Scientist: An arginine in the tail of our target, the ribosomal-protein-alanine acetyltransferase RimJ, offers a binder both a charge to pair with and a long side chain to lean on.

The target sequence is: MARSVFRFLSRQPESVEIASKDYLLRLPRYADYGQWYQLRSASRSFLEPWEPTWRTDEMTEGAFRSRVIRNEQEYASGQAVPLFLFRKPDEILLGGLSIGHIRRGAAQNCMIGYWMGQKFAGQGHMYEALKLTIPYIFSTLELHRIEAACIPENTRSIRLLEKAGFEREGYLRQYLKINGQWRDHLMFSLLSADAVPSRNMPL

The starting minibinder, 72 residues long, is: SMAEGLSEESKAKLRELFRIYDRLAARFGDSEAGRRLRKAYKLFLLRMEYADDPEIKREYVEEMLEDLREAE

Co-folded model of the target and the binder:
Amino acid sequence: MARSVFRFLSRQPESVEIASKDYLLRLPRYADYGQWYQLRSASRSFLEPWEPTWRTDEMTEGAFRSRVIRNEQEYASGQAVPLFLFRKPDEILLGGLSIGHIRRGAAQNCMIGYWMGQKFAGQGHMYEALKLTIPYIFSTLELHRIEAACIPENTRSIRLLEKAGFEREGYLRQYLKINGQWRDHLMFSLLSADAVPSRNMPL
Amino acid sequence: SMAEGLSEESKAKLRELFRIYDRLAARFGDSEAGRRLRKAYKLFLLRMEYADDPEIKREYVEEMLEDLREAE
Repeated sequence: MARSVFRFLSRQPESVEIASKDYLLRLPRYADYGQWYQLRSASRSFLEPWEPTWRTDEMTEGAFRSRVIRNEQEYASGQAVPLFLFRKPDEILLGGLSIGHIRRGAAQNCMIGYWMGQKFAGQGHMYEALKLTIPYIFSTLELHRIEAACIPENTRSIRLLEKAGFEREGYLRQYLKINGQWRDHLMFSLLSADAVPSRNMPL
Repeated sequence: SMAEGLSEESKAKLRELFRIYDRLAARFGDSEAGRRLRKAYKLFLLRMEYADDPEIKREYVEEMLEDLREAE
């Protein structure tokens, strides 16, 4: 090529968008409030056992807008990539997946957290989201290690992490205050070196 | 397996993809273009590893192969 077009080099995204035919992960926007409100409200009893106590203003539009601004700031500063998960083509909000606590230097790691709307849970959507997100973490963000912690009784989350290739590596005493109580967690991790395939795969 | 479920046509395209990547990586070396190429290639490999559906794998192979051909 006389003047080579380096399309894969010129496709550096100005914002984060992780997509497949059926799914879209992107930062929250102000316009998402209506869907988010309906989904979170309908899912409150389903989510509360697994989340920190919701603030009294959790569901207000003002608090939502403030979180959108904070999410944008966290992304811009490289501290986190807090994503909403949508089903395409109509951009139906299904849940969220956050790449948080990004640490550089000697650590090169992050911690993920996620939630599903109750009516969409147990249908494989979050597993599909993880299959899109893990390559982004290890390639685009160039991190070495992904951590995830879950309450031992959260068998759905445990099975999801195991299916996605995470290894259980620890037990965290009273790791987070969840639904009013300090809860133990299981620590899971996934390493970039274990996830990247070699060419010498059987053909 | 990265190649699991692919047709013989798609496996042939994957082998071509590897050949073109090797030529470009050698040409670009340690340049910024080389760094970006290696990053894109790592993304491709990871996507292939995590894809369950052979049709999705085929689409990833074709997309990456097209991009590499255009860069060559």

How do they meet?

Colleague: Every complex here is a model, and every outcome is computed from it rather than measured. That arginine, target Arg199, meets binder Phe18 and Asp22 in helix 1 and Tyr41 in helix 2. Helix 2 also crosses the target helix around Pro135, and joins helix 3 against target Phe8.

Scientist: What does p.Ser1Leu/p.Arg36Leu do, at the binder's N-terminus and in helix 2?

Colleague: Computed binding is about the same, so the start remains the working design. Position 1 has no lasting contact either way. Leu36 still rests against target Leu9, but cannot make arginine's hydrogen bond to that backbone.

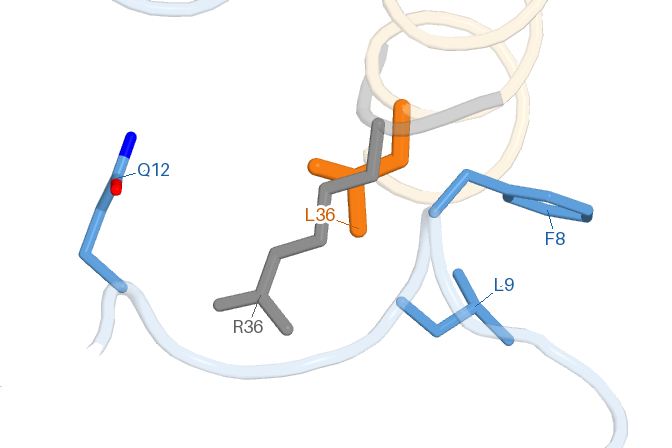
Binder p.Arg36Leu, with the old side chain gray and the new one orange, beside target Phe8, Leu9 and Gln12 in blue. Here and below, any dashes link polar atoms that lie close in one sampled model; a bond that most other predictions lack is treated as absent in the text.

Scientist: And p.Phe18Trp/p.Lys39Ser/p.Ala71Leu, one in each helix?

Colleague: That mutant is a poorer predicted binder. Previously, Phe18 met target Arg199, Ala71 met target Phe8, and Lys39 lay along target Ser139, Thr140 and Glu142. The mutant cannot be placed reliably, so its contacts offer no explanation.

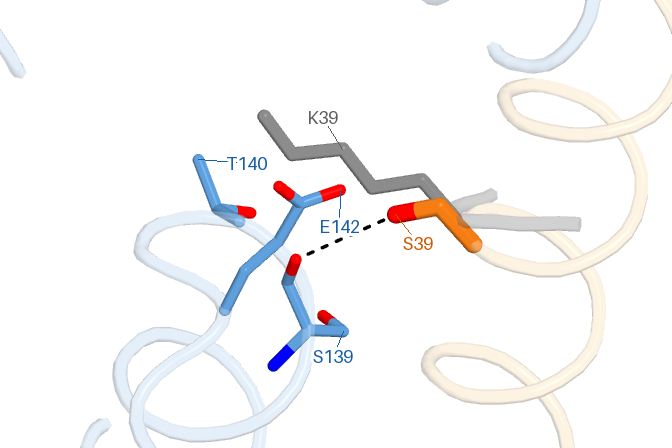
The site of p.Lys39Ser, with target Ser139, Thr140 and Glu142.

Scientist: What about p.Tyr50Phe/p.Ala71Gly, in helices 2 and 3?

Colleague: Predicted binding hardly moves, and neither is kept. Phe50 still covers target Lys131, Ile134 and Pro135 and adds Ala195, suggesting that the hydroxyl is dispensable. Gly71 gives up target Phe8 and only grazes Phe6.

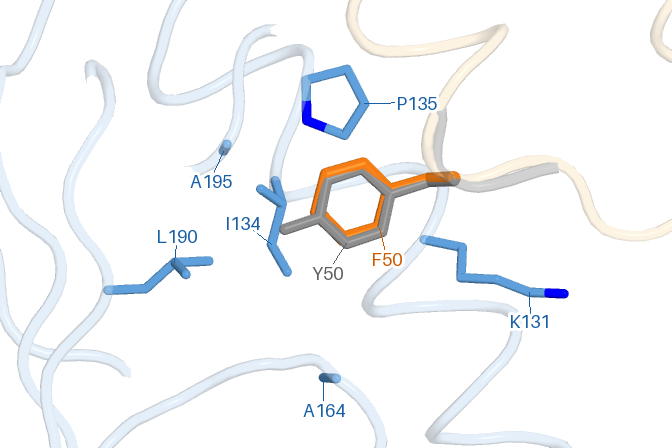
Binder p.Tyr50Phe among target Lys131, Ile134, Pro135 and Ala195.

Scientist: How does p.Asp67Asn fare in helix 3?

Colleague: It leaves computed binding essentially level, so Asp67 stays. Both side chains lie against target Phe8, and at this length the charge seems to matter little.

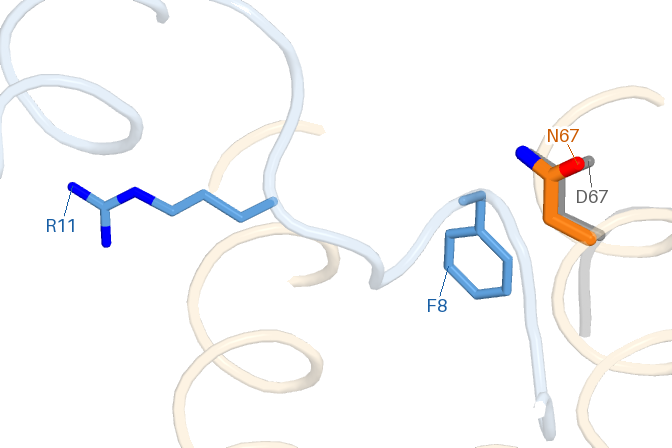
Binder p.Asp67Asn near target Phe8 and Arg11.

Scientist: And p.Ser1Met/p.Asp22Thr/p.Arg36Met?

Colleague: Predicted binding is much the same, and the working design stands. Met1 finds no steady partner, Met36 keeps only the packing against target Leu9, and neutral Thr22 loses the salt bridge to target Arg199. The binder shifts, and its Arg47 gains a hydrogen bond to the backbone of target Ala19, possibly compensating.

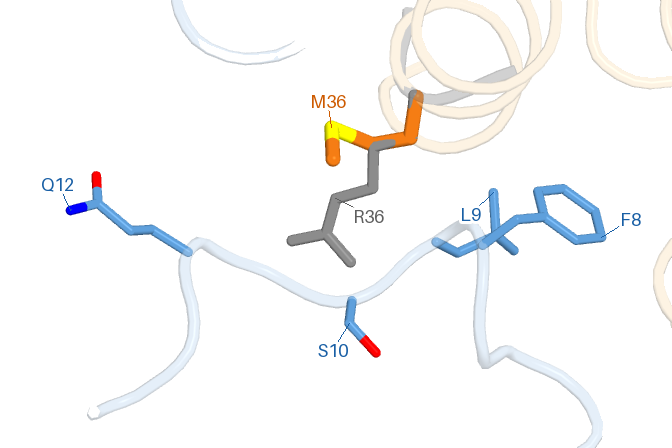
Binder p.Arg36Met beside target Phe8, Leu9, Ser10 and Gln12.

Scientist: What happens with p.Asp67Glu?

Colleague: Computed binding goes up sharply, making this the working design. Glu67 keeps target Phe8 and also reaches Ser4 and Arg7. Binder Ala40 and Leu43 now meet target Phe6, and binder Arg36 hydrogen-bonds to the Phe8 backbone. With the charge unchanged, the extra methylene probably supplies reach that aspartate and asparagine both lack.

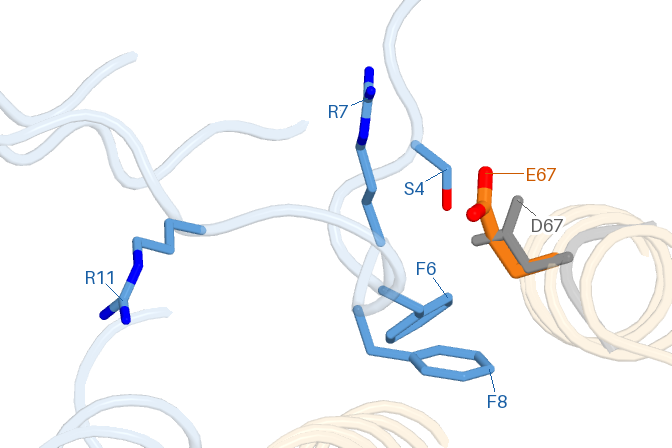
Binder p.Asp67Glu with target Ser4, Phe6, Arg7 and Phe8.

Scientist: And p.Ser10Asp/p.Tyr50Met/p.Glu67Asp, across all three helices?

Colleague: Computed binding goes down. Binder position 10 stays out of contact, and Met50 keeps tyrosine's partners. Asp67 loses target Ser4 and Arg7, so shortening it again is the likeliest cause.

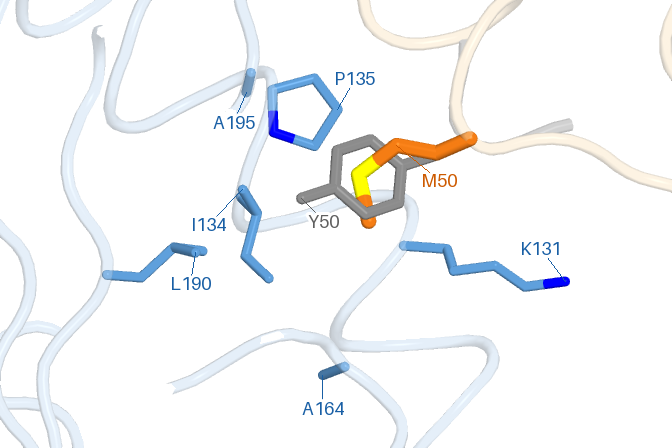
Binder p.Tyr50Met facing target Lys131, Ile134 and Pro135.

Scientist: What of p.Leu43Asn/p.Leu45Met/p.Tyr50Met, all in helix 2?

Colleague: This is a better predicted binder, and all three join Glu67 in the working design. Asn43 keeps target Phe6 but leaves Pro135, flexible Met45 extends from target Pro197 to Arg199, and Met50 holds the same patch as tyrosine. Binder Glu59 also gains a salt bridge with target Lys21. No single substitution can take the credit.

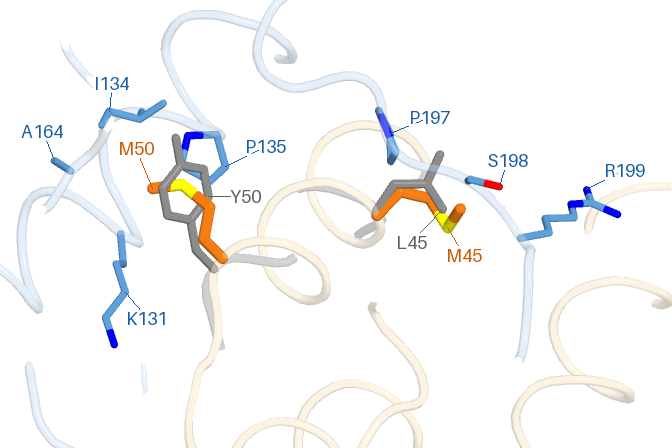
Binder p.Leu45Met/p.Tyr50Met with target Lys131, Ile134, Pro135, Pro197 and Arg199.

Scientist: How about p.Leu37Lys/p.Leu46Phe/p.Glu59Lys, in helices 2 and 3?

Colleague: Computed binding goes down steeply. No trustworthy arrangement emerges, so I can only infer from the old contacts. Lys37 puts a charge where leucine met target Phe8, Phe46 may crowd target Pro135 and Pro197, and Lys59 reverses the charge that paired with target Lys21.

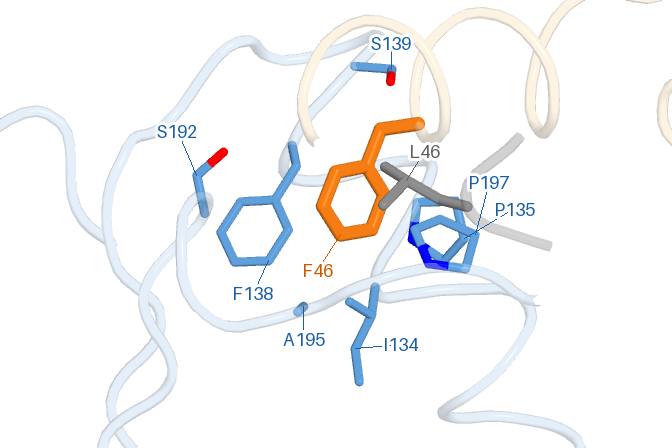
The site of p.Leu46Phe, with target Pro135, Phe138, Ala195 and Pro197.

Scientist: And p.Tyr41Gln/p.Phe44Met/p.Tyr60Phe, in those same helices?

Colleague: It is a far poorer predicted binder. Gln41 only brushes target Arg199, where tyrosine made a hydrogen bond. Positions 44 and 60 both let go of target Phe6, and the binder shifts. Losing that aromatic packing plausibly contributes.

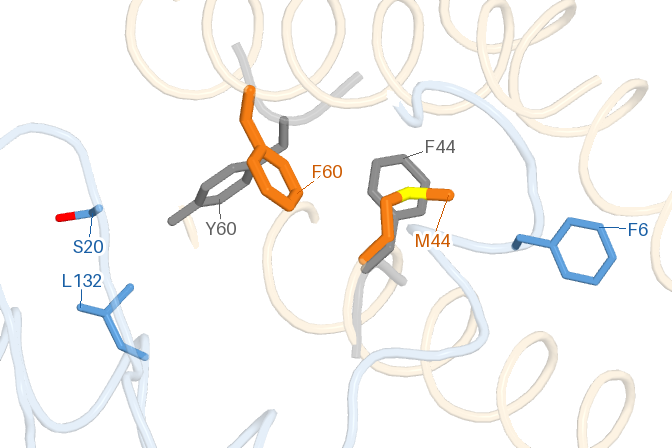
Binder p.Phe44Met/p.Tyr60Phe near target Phe6, Ser20 and Leu132.

Scientist: What does p.Phe44Leu do alone?

Colleague: Predicted binding holds roughly steady, and Phe44 stays. Leucine still contacts target Phe6, so this position apparently can manage with a hydrophobic side chain that has no ring.

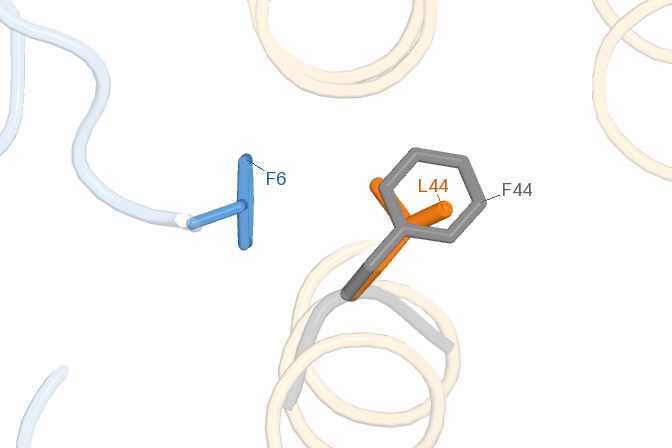
Binder p.Phe44Leu beside target Phe6.

Scientist: And p.Asn43Ser?

Colleague: Computed binding goes down a long way. Asparagine sits against target Phe6, whereas serine only skims Phe6, Pro135 and Ser139. Binder Leu46 also loses target Pro197. Since leucine reaches Phe6 from position 43 too, serine is probably too small.

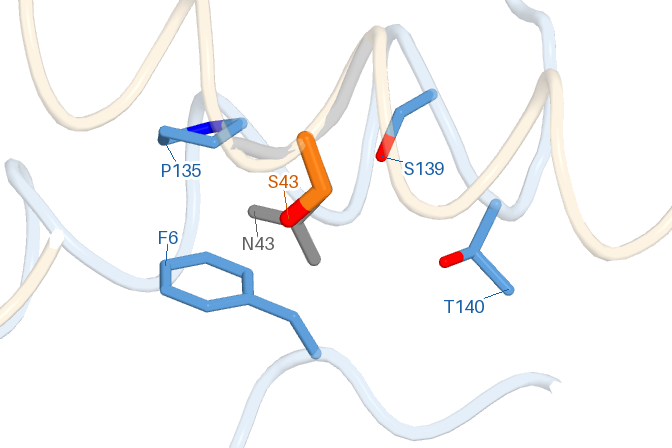
Binder p.Asn43Ser among target Phe6, Pro135, Ser139 and Thr140.

Scientist: What about p.Phe18Leu/p.Asn43Asp/p.Asp52His, which extends into the loop after helix 2?

Colleague: A much poorer predicted binder results. Leu18 scarcely reaches target Arg199, and binder Tyr41 loses its hydrogen bond there. His52 trades a salt bridge with target Lys131 for a hydrogen bond to target Tyr127. Asp43 still meets target Phe6, where a charge may be costly, but these effects cannot be separated.

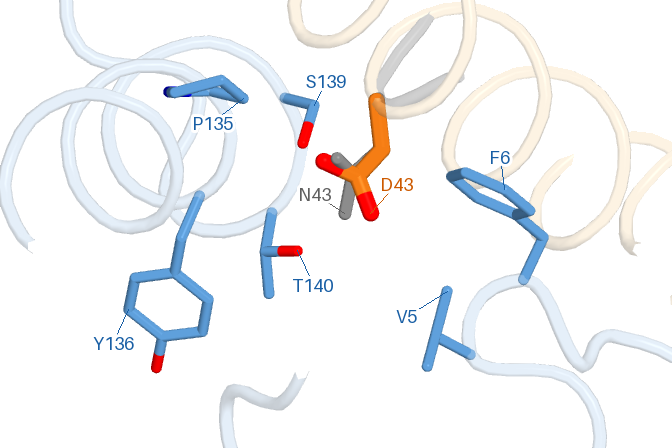
Binder p.Asn43Asp with target Phe6, Pro135, Tyr136 and Ser139.

Scientist: How does p.Leu14Trp/p.Phe18Trp fare in helix 1?

Colleague: Computed binding goes down. Trp14 loses leucine's contact with target Met201. Trp18 stays against target Arg199, but binder Tyr41 and Met45 lose their hold on that arginine. The bulky rings may displace the target's tail.

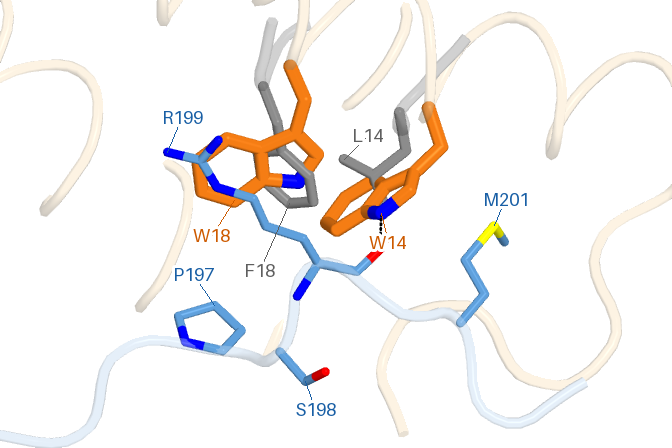
Binder p.Leu14Trp/p.Phe18Trp along target Pro197, Ser198, Arg199 and Met201.

Scientist: And p.Asp22Glu/p.Glu32Arg/p.Leu37Met, in helices 1 and 2?

Colleague: That is a poorer predicted binder. Met37 keeps target Phe8, but Glu22 loses the salt bridge to target Arg199, and binder Ala3, Leu14 and Arg15 release target Met201. Where Glu32 grazed target Arg11, Arg32 brings a like charge close. Either repulsion or the loosened tail could be responsible.

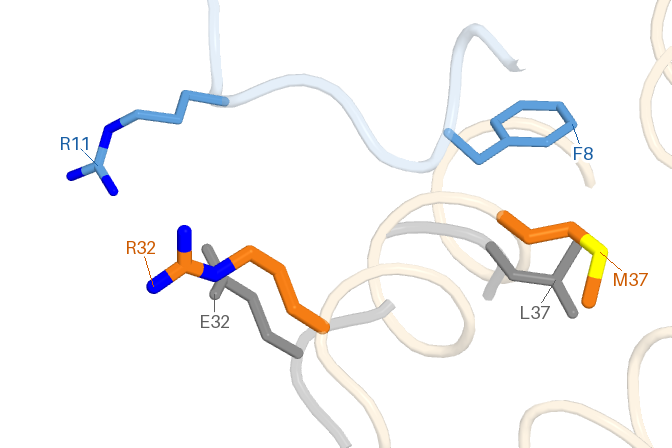
Binder p.Glu32Arg/p.Leu37Met near target Phe8 and Arg11.

Scientist: What comes of p.Ala3Leu/p.Glu49Lys, in the opening loop and helix 2?

Colleague: Computed binding goes up, and both enter the working design. Leu3 offers target Met201 more hydrophobic surface than alanine did, while Lys49 lies against target Pro197, which glutamate hardly reached. Binder Lys42 gains a hydrogen bond to the backbone of target Asp194. Closer packing along the tail may explain the gain, though neither substitution is isolated.

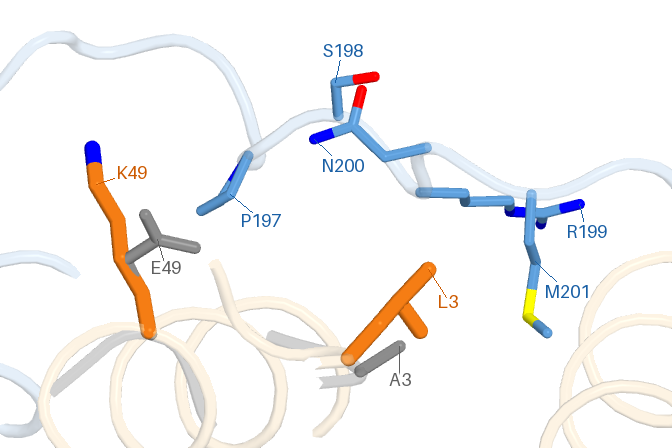
Binder p.Ala3Leu/p.Glu49Lys along target Pro197, Arg199 and Met201.

Scientist: Which design comes out best overall?

Colleague: The one carrying p.Ala3Leu/p.Leu43Asn/p.Leu45Met/p.Glu49Lys/p.Tyr50Met/p.Asp67Glu. It is a far better predicted binder than the start, with a confidently modelled interface.

Its sequence is: SMLEGLSEESKAKLRELFRIYDRLAARFGDSEAGRRLRKAYKNFMLRMKMADDPEIKREYVEEMLEELREAE

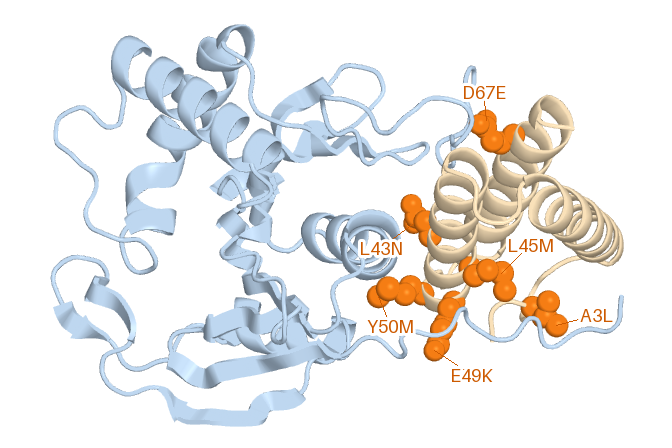
The whole final complex, with the target pale blue, the binder pale orange and side chains that differ from the start as orange spheres.

Scientist: So what does RimJ want from a binder?

Colleague: The predictions favor holding both of its terminal loops and the helix around Pro135. Target Phe6 and Phe8 suit hydrophobic neighbours such as binder Leu37, Tyr60 and phenylalanine or leucine at 44. The clearest evidence, from single substitutions, favors glutamate's reach at 67 and asparagine over serine at 43.

On the target helix, the models favor nonpolar packing from binder Leu46 and from methionine or an aromatic at 50. Nearby, binder Asp52 and Glu59 pair with target lysines. Along the tail, binder Phe18, Asp22, Tyr41 and Met45 surround target Arg199, binder Leu3 and Leu14 cover target Met201, and binder Lys49 meets target Pro197.

The predictions argue against shortening binder positions 43 or 67. More tentatively, because these substitutions come in groups, they disfavor tryptophan at 14 and 18, phenylalanine at 46, charge at 37 or 43, and positive residues at 32 and 59, which face the target's own positive charges.